The target is a bacterial hemerythrin.

Target sequence: MKIEWTPDLAVGSPAIDDQHKELFHRVDQLLEACNQGKGRDTVGGLLKFLEEYVVTHFGTEEEYMTRFAYPKMAEHQAQHEQFVQSLAPLKEAFAKEGPGLNLVILTNRIIINWLNAHIRNVDKQLGAFLKDKL

Starting binder sequence: SELERRLARLSPRLQRGARRRLAEMRAANGGELSKEQADRTADYFIRMYRRAMPDVVEDEERKAAQ

Modelled complex:
């Protein structure tokens, strides 16, 4: 199944919504490469590509939260840091086994499920807060 | 500037990422960032990149020490 952003995930900030679309696109690229049997270099490059964008995306949200003094900033930042730490078992599986089923399972569990829950439960609150600020 | 000197000391991938992120923020801002905005952008990216990708940073730092 193709992994993609859907309109019910919209948080109401065009910049954040565009970045969420890119995150889903990069996760889809990673999973598609695994499903096509691509080698370690290709899949490893896509994993780095995704990880760098996670940092970029969280940085955009951090800047908005700081600029506008978002009341729940500390809680939001903590979730970002906890997610980054949760990538360790996914990266360990890739280092140990290369591209394969376990990487696909962990990508779904750690990244896709987290993105859906974080966007719906946390980023929508930020998006609502930003609506009258941008 | 102090920011430029700090960026120049970073490992290659971290430096490229931080500079790319600053350029993205300038584009989104429609111009130059204030000193505070630029410092926050770089600081956050560096801290979180090191946390997310310690293996990439450690490998480059190890190669640089050879």
């Amino acid at each position: 199944m193709k992994i993609e952003w859907t309109p019910d995930l919209a948080v109401g900030s065009p910049a954040i919504d565009d970045q969420h679309k890119e995150l889903f696109h990069r996760v889809d690229q990673l999973l598609e490469a695994c499903n096509q049997g691509k080698g370690r270099d290709t899949v490893g490059g896509l994993l780095k590509f995704l990880e760098e964008y996670v940092v970029t995306h969280f940085g955009t949200e951090e800047e908005y939260m700081t600029r506008f003094a978002y009341p729940k900033m500390a809680e939001h930042q903590a979730q970002h840091e906890q997610f980054v730490q949760s990538l360790a078992p996914l990266k360990e599986a890739f280092a140990k086994e290369g591209p394969g089923l376990n990487l696909v399972i962990l990508t779904n569990r750690i990244i896709i499920n987290w993105l859906n829950a974080h966007i719906r439960n946390v980023d929508k609150q930020l998006g609502a807060f930003l609506k009258d600020k941008l | 500037s102090e920011l430029e000197r700090r960026l120049a000391r970073l490992s290659p991938r971290l430096q490229r990422g931080a500079r790319r992120r600053l350029a993205e923020m300038r584009a989104a801002n429609g111009g130059e960032l204030s000193k505070e905005q630029a410092d926050r952008t770089a600081d956050y990216f560096i801290r979180m990149y090191r946390r997310a990708m310690p293996d990439v940073v450690e490998d480059e730092e190890r190669k640089a020490a050879q």

All structures and binding effects described here come from computation, not from measurement.

## Variant 1: positions 20, 40 and 51

The binder's Arg20 and Arg40 form salt bridges with the target's Glu52 and Glu63, respectively. Arg40 also rests against target Thr66, and binder Arg51 against target Val84. What does Arg20His/Arg40Tyr/Arg51Asn do?

Result: It ranks far worse than the starting design, which remains the baseline. No reliable binding arrangement emerges. Removing positive charge opposite an acidic surface is a plausible cause, but the mutations cannot be judged separately.

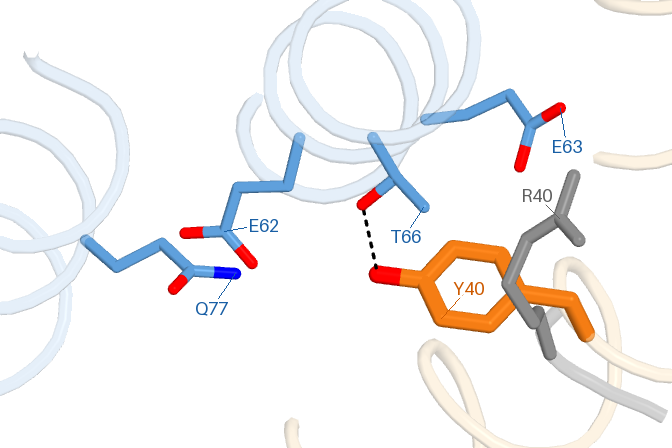
Arg40Tyr near target Glu62, Glu63 and Thr66, with the old side chain gray, the new one orange and target residues blue. Dashes in these pictures mark polar contacts in a single prediction; the text counts only contacts that most of the models share.

## Variant 2: position 53

Met53, in a binder loop, lies against the target's Lys48 and Glu51. How does Met53Lys fare?

Result: The variant ranks far lower and cannot be placed on the target with confidence. Lysine could in principle pair with Glu51, but it may instead repel Lys48 and spoil a nonpolar contact.

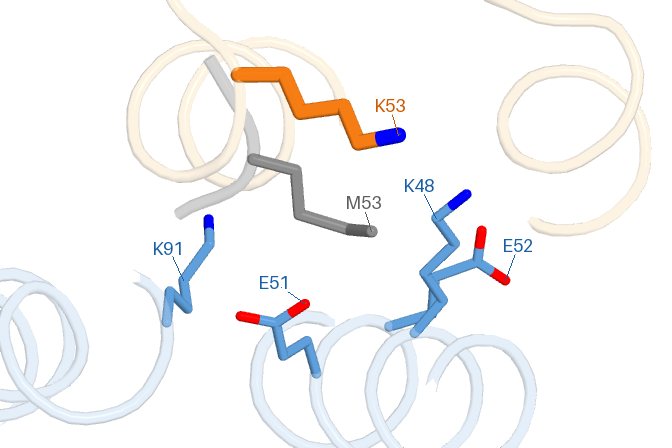
Met53Lys, laid onto the earlier design's pose, near target Lys48, Glu51 and Glu52.

## Variant 3: position 51

Arg51, on the binder's third helix, leans on target Val84. What happens with Arg51Gln alone?

Result: This is expected to be a much weaker binder, with no dependable pose. Glutamine is shorter and neutral, so it may lose both the reach to Val84 and an attraction to the target's nearby Glu81.

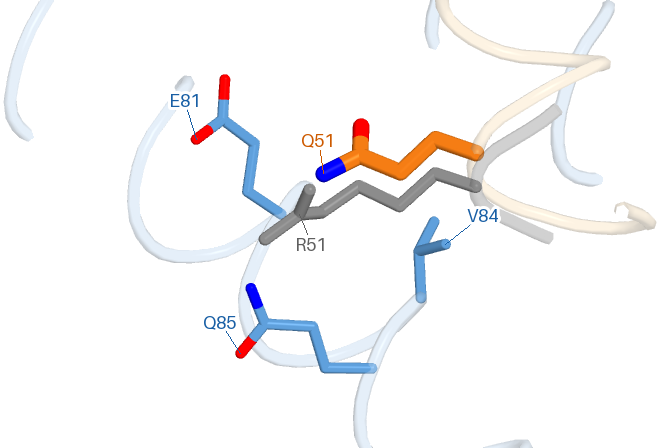
Arg51Gln near target Glu81, Val84 and Gln85.

## Variant 4: position 44

The binder's Tyr44 covers target Phe58, Gly59 and Glu62. What is the effect of Tyr44Met?

Result: It ranks far below the baseline, and its placement is uncertain. Glycine leaves room on a helix surface for a flat ring, which a flexible methionine probably fills poorly.

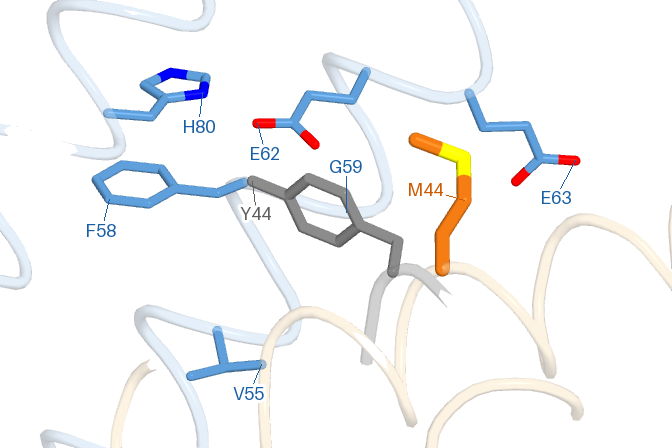
Tyr44Met near target Phe58, Gly59 and Glu62.

## Variant 5: position 41

Thr41, on the binder's third helix, only grazes target Glu63. How does Thr41Arg compare?

Result: The variant ranks much worse and yields no convincing complex. A salt bridge looks possible, but binder Arg40 already pairs with Glu63. Another arginine may crowd the site or repel the target's Arg67.

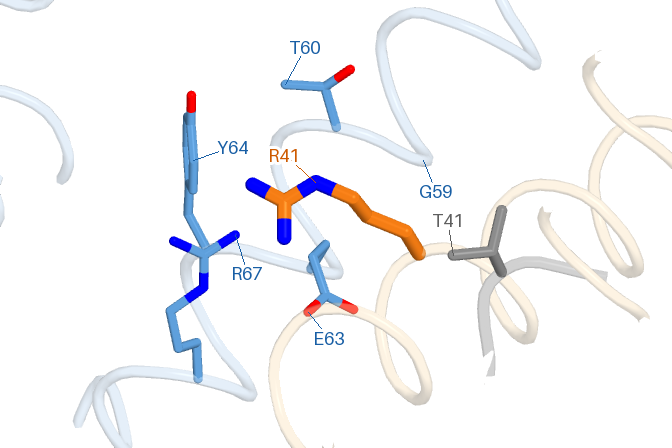
Thr41Arg, laid onto the earlier design's pose, near target Thr60, Glu63 and Arg67.

## Variant 6: position 45

The binder's Phe45 sits against target Val55. What does adding a hydroxyl through Phe45Tyr do?

Result: It ranks far higher and becomes the baseline. Tyr45 keeps the contact with Val55, while target Glu52 switches its salt bridge from binder Arg20 to Arg13. The hydroxyl may suit the polar border of this hydrophobic patch, though the contacts do not fully explain so large a gain.

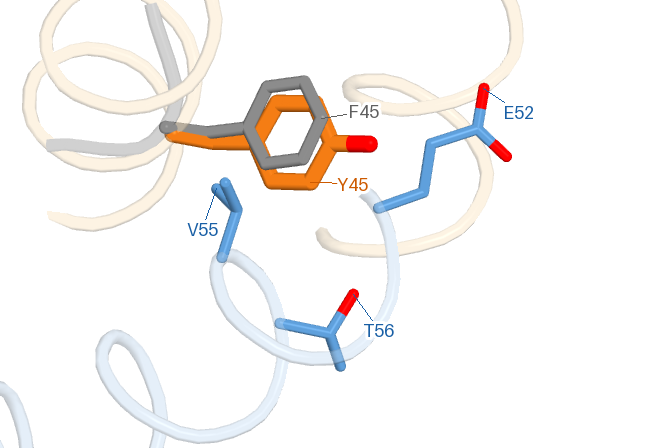
Phe45Tyr near target Glu52, Val55 and Thr56.

## Variant 7: positions 25, 40 and 51

In the new baseline, binder Met25 touches target Glu63, and Arg40 pairs with that glutamate while contacting Thr66. Binder Arg51 now forms a salt bridge with target Glu81. What follows from Met25Val/Arg40Leu/Arg51Ala?

Result: A much weaker binder is expected, and no trustworthy pose is found. The shorter, nonpolar replacements cannot form salt bridges, which likely matters, although each mutation's share is unknown.

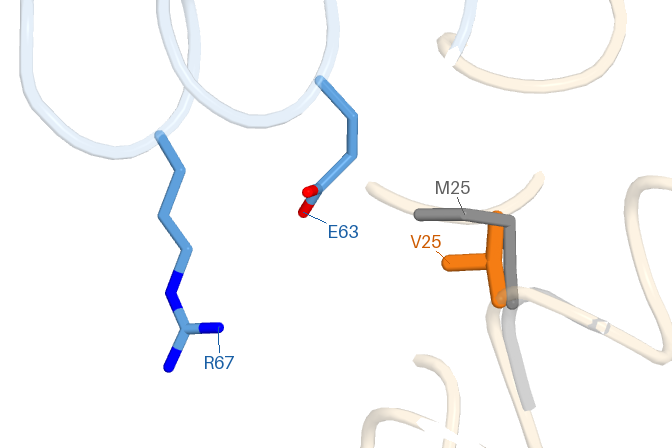
Met25Val near target Glu63 and Arg67.

## Variant 8: positions 40, 48 and 49

Binder Arg40 meets target Glu63 and Thr66, Met48 nestles among Val55, Glu81 and Val84, and Tyr49 just brushes Glu52 and Val55. How does Arg40Ala/Met48Phe/Tyr49Leu rank?

Result: It falls far lower in the ranking, with no well-defined position on the target. The lost salt bridge, the added bulk at 48 or the missing ring at 49 could each contribute.

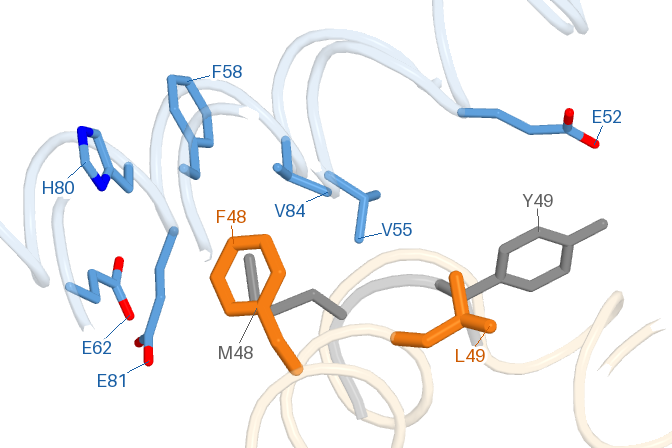
Met48Phe/Tyr49Leu near target Glu52, Val55, Glu81 and Val84.

## Variant 9: position 48

The binder's Met48 fits between target Val55, Glu81 and Val84. What does Met48Phe do by itself?

Result: It ranks far worse, again without a credible pose, so this mutation alone could account for the previous outcome. The site seems to need a side chain that bends to fit, which a rigid ring cannot do.

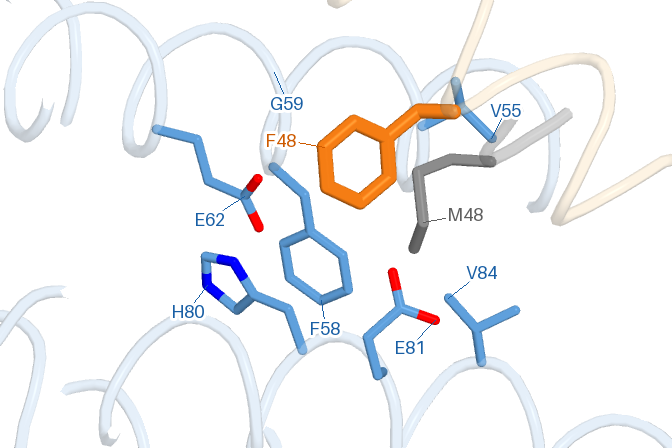
Met48Phe near target Val55, Phe58, Glu81 and Val84.

## Variant 10: position 54

Pro54 opens the binder's fourth helix and makes only glancing contact with target Lys91. How does Pro54Trp perform?

Result: The ranking is much lower, and the binding geometry is unresolved. So faint a contact explains little. Proline may instead matter for shaping the turn that positions its neighbors.

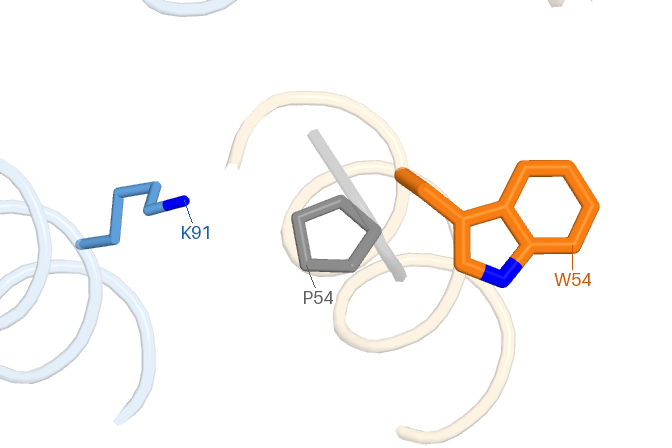
Pro54Trp near target Lys91.

## Variant 11: position 53

The binder's Met53 now rests on target Lys48, Glu51 and Glu52. What comes of Met53Leu?

Result: The variant ranks better and is carried forward, together with Tyr45. Leu53 keeps the same partners, and binder Tyr49 gains a hydrogen bond to Glu52. Unlike lysine, leucine stays nonpolar, and being less flexible than methionine, it may settle more firmly on the carbon stems of these charged residues.

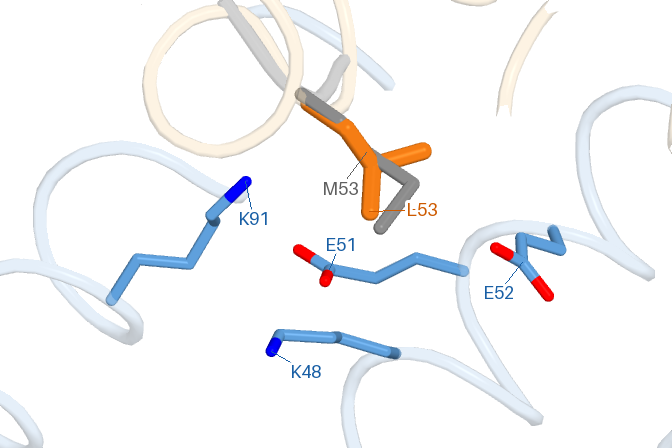
Met53Leu near target Lys48, Glu51 and Glu52.

## Variant 12: positions 13, 21 and 48

Binder Arg13 pairs with target Glu52. Arg21 lies along target Thr56 and Thr60, hydrogen bonding to Thr60 and to the backbone of Thr56, while Met48 contacts Val55, Glu81 and Val84. What does Arg13Tyr/Arg21Tyr/Met48Gln change?

Result: It is expected to be a far weaker binder, and no pose is well supported. Losing the arginines' polar contacts or placing an amide beside the valines could be responsible, but this variant cannot tell which.

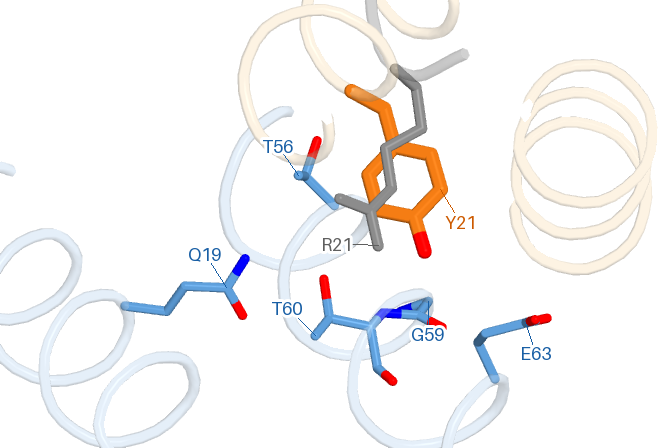
Arg21Tyr near target Thr56, Gly59 and Thr60.

## Variant 13: position 52

Ala52, at the end of the binder's third helix, hydrogen bonds through its backbone to target Lys91. How does Ala52Val fare?

Result: This variant ranks far worse, with no secure placement. A branched side chain may be hard to accommodate with the surrounding residues as they stand, but no contacts are available to confirm that.

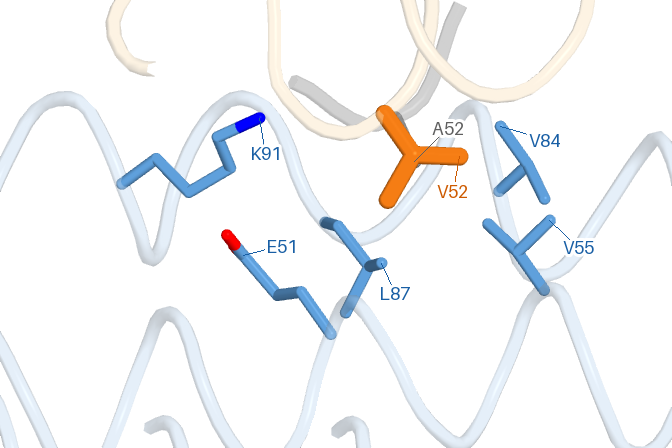
Ala52Val near target Glu51, Val55, Val84 and Lys91.

## Variant 14: position 28

Ala28, on the binder's second helix, has no lasting contact with the target. What is the effect of Ala28Glu?

Result: It ranks much lower, and the modelled complex is unreliable. The contacts offer no explanation, though added negative charge may be unwelcome near this largely acidic surface.

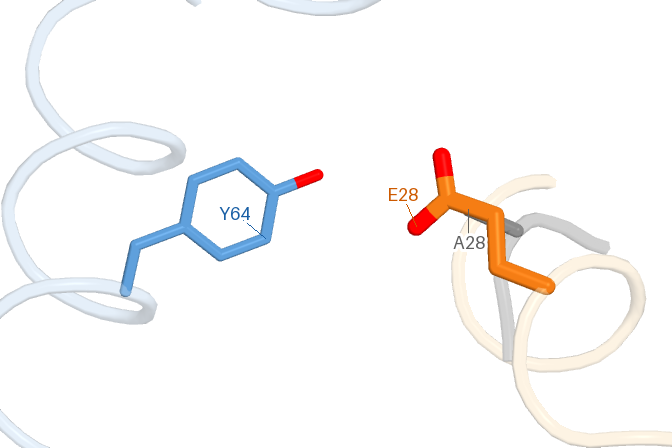
Ala28Glu, laid onto the earlier design's pose, near target Tyr64.

## Variant 15: positions 37, 49 and 53

Binder Gln37 skims target Glu63 and Arg67. Tyr49 touches and hydrogen bonds to Glu52, and Leu53 lies on Lys48, Glu51 and Glu52. What happens with Gln37Asp/Tyr49Lys/Leu53Lys?

Result: The prediction is for a much weaker binder with no clear pose. Lysine at 53 already did poorly alone, making it a likely contributor, but the other mutations may also cost something.

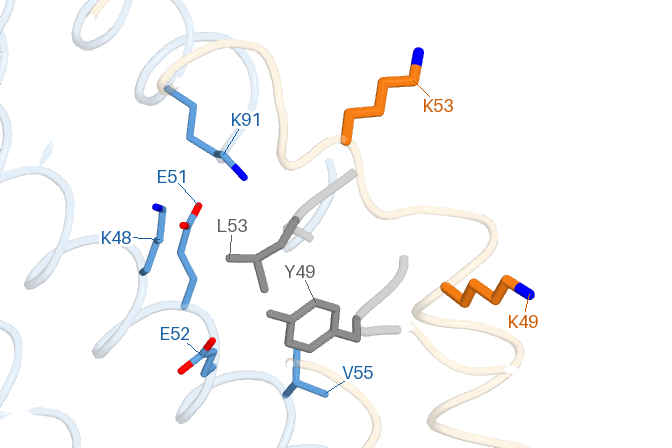
Tyr49Lys/Leu53Lys, laid onto the earlier design's pose, near target Lys48, Glu51 and Glu52.

## Variant 16: positions 20, 52 and 55

Binder Arg20 no longer holds a steady target contact. Ala52 reaches target Lys91 through a backbone hydrogen bond, and Asp55 through a salt bridge. How does Arg20Ala/Ala52Val/Asp55Glu compare?

Result: It ranks higher and becomes the baseline. Ala20 stays clear of the target. Val52 keeps the backbone bond and adds contacts with target Glu51, Val55 and Val84. Glu55 preserves the salt bridge, although it comes close to the like-charged Glu51. Binder Arg51 picks up contact with Val84, while Arg47 and Met48 lose their hold on Glu81.

Because Ala52Val alone ranked far worse, its effect appears to depend on one or both companion mutations. Perhaps the longer Glu55 lets valine settle in while Lys91 stays paired, but no single mutation can be credited.

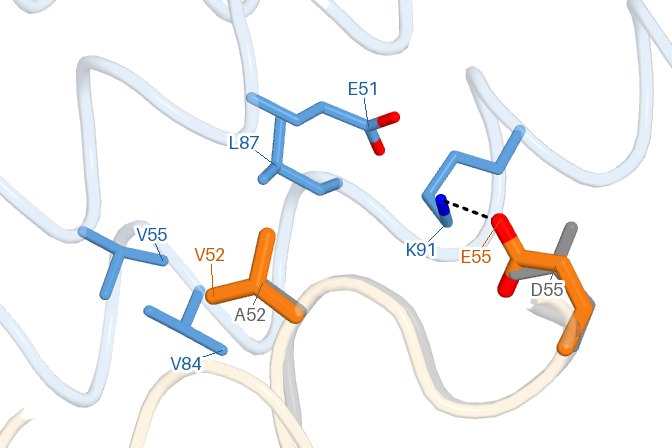
Ala52Val/Asp55Glu near target Glu51, Val55, Val84 and Lys91.

## The best design and what the target favors

Variant 16 is the best overall. It carries Arg20Ala/Phe45Tyr/Ala52Val/Met53Leu/Asp55Glu, ranks far better than the starting design and has a confidently predicted interface.

Final binder sequence: SELERRLARLSPRLQRGARARLAEMRAANGGELSKEQADRTADYYIRMYRRVLPEVVEDEERKAAQ

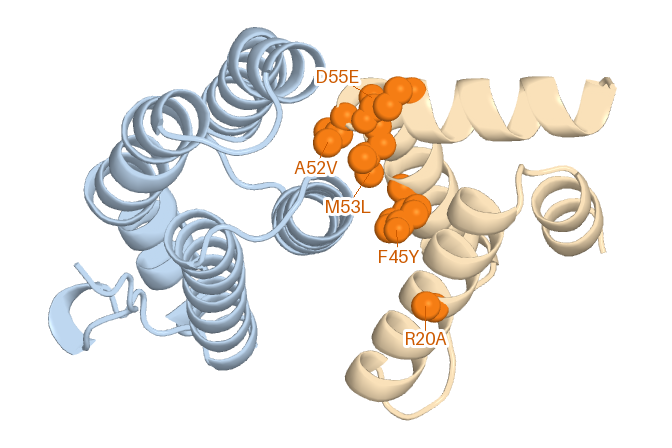
The final complex, with the target pale blue, the binder pale orange and side chains that differ from the start as orange spheres.

The predictions favor closely fitted packing at the center of the interface. That means an aromatic ring at binder position 44 over target Phe58 and Gly59, tyrosine at 45 and flexible methionine at 48 against Val55, and leucine at 53 along Lys48, Glu51 and Glu52. Valine at 52 adds contact with Val55 and Val84, but is favored only alongside Ala20 and Glu55.

Around this center, the favored design matches the target's polar groups. Binder Arg13, Arg40 and Arg51 pair with target Glu52, Glu63 and Glu81, respectively, and binder Glu55 pairs with Lys91. Binder Arg21 hydrogen bonds to Thr60, and Tyr49 to Glu52. Of these arginines, only Arg51 was tested alone.

The predictions argue against methionine at 44, phenylalanine at 48, glutamine at 51 and lysine at 53. They also disfavor arginine at 41, glutamate at 28 and tryptophan at 54, so a position with little target contact is not necessarily free to change. On this surface, they favor modest changes that preserve the existing fit over added bulk or new charge.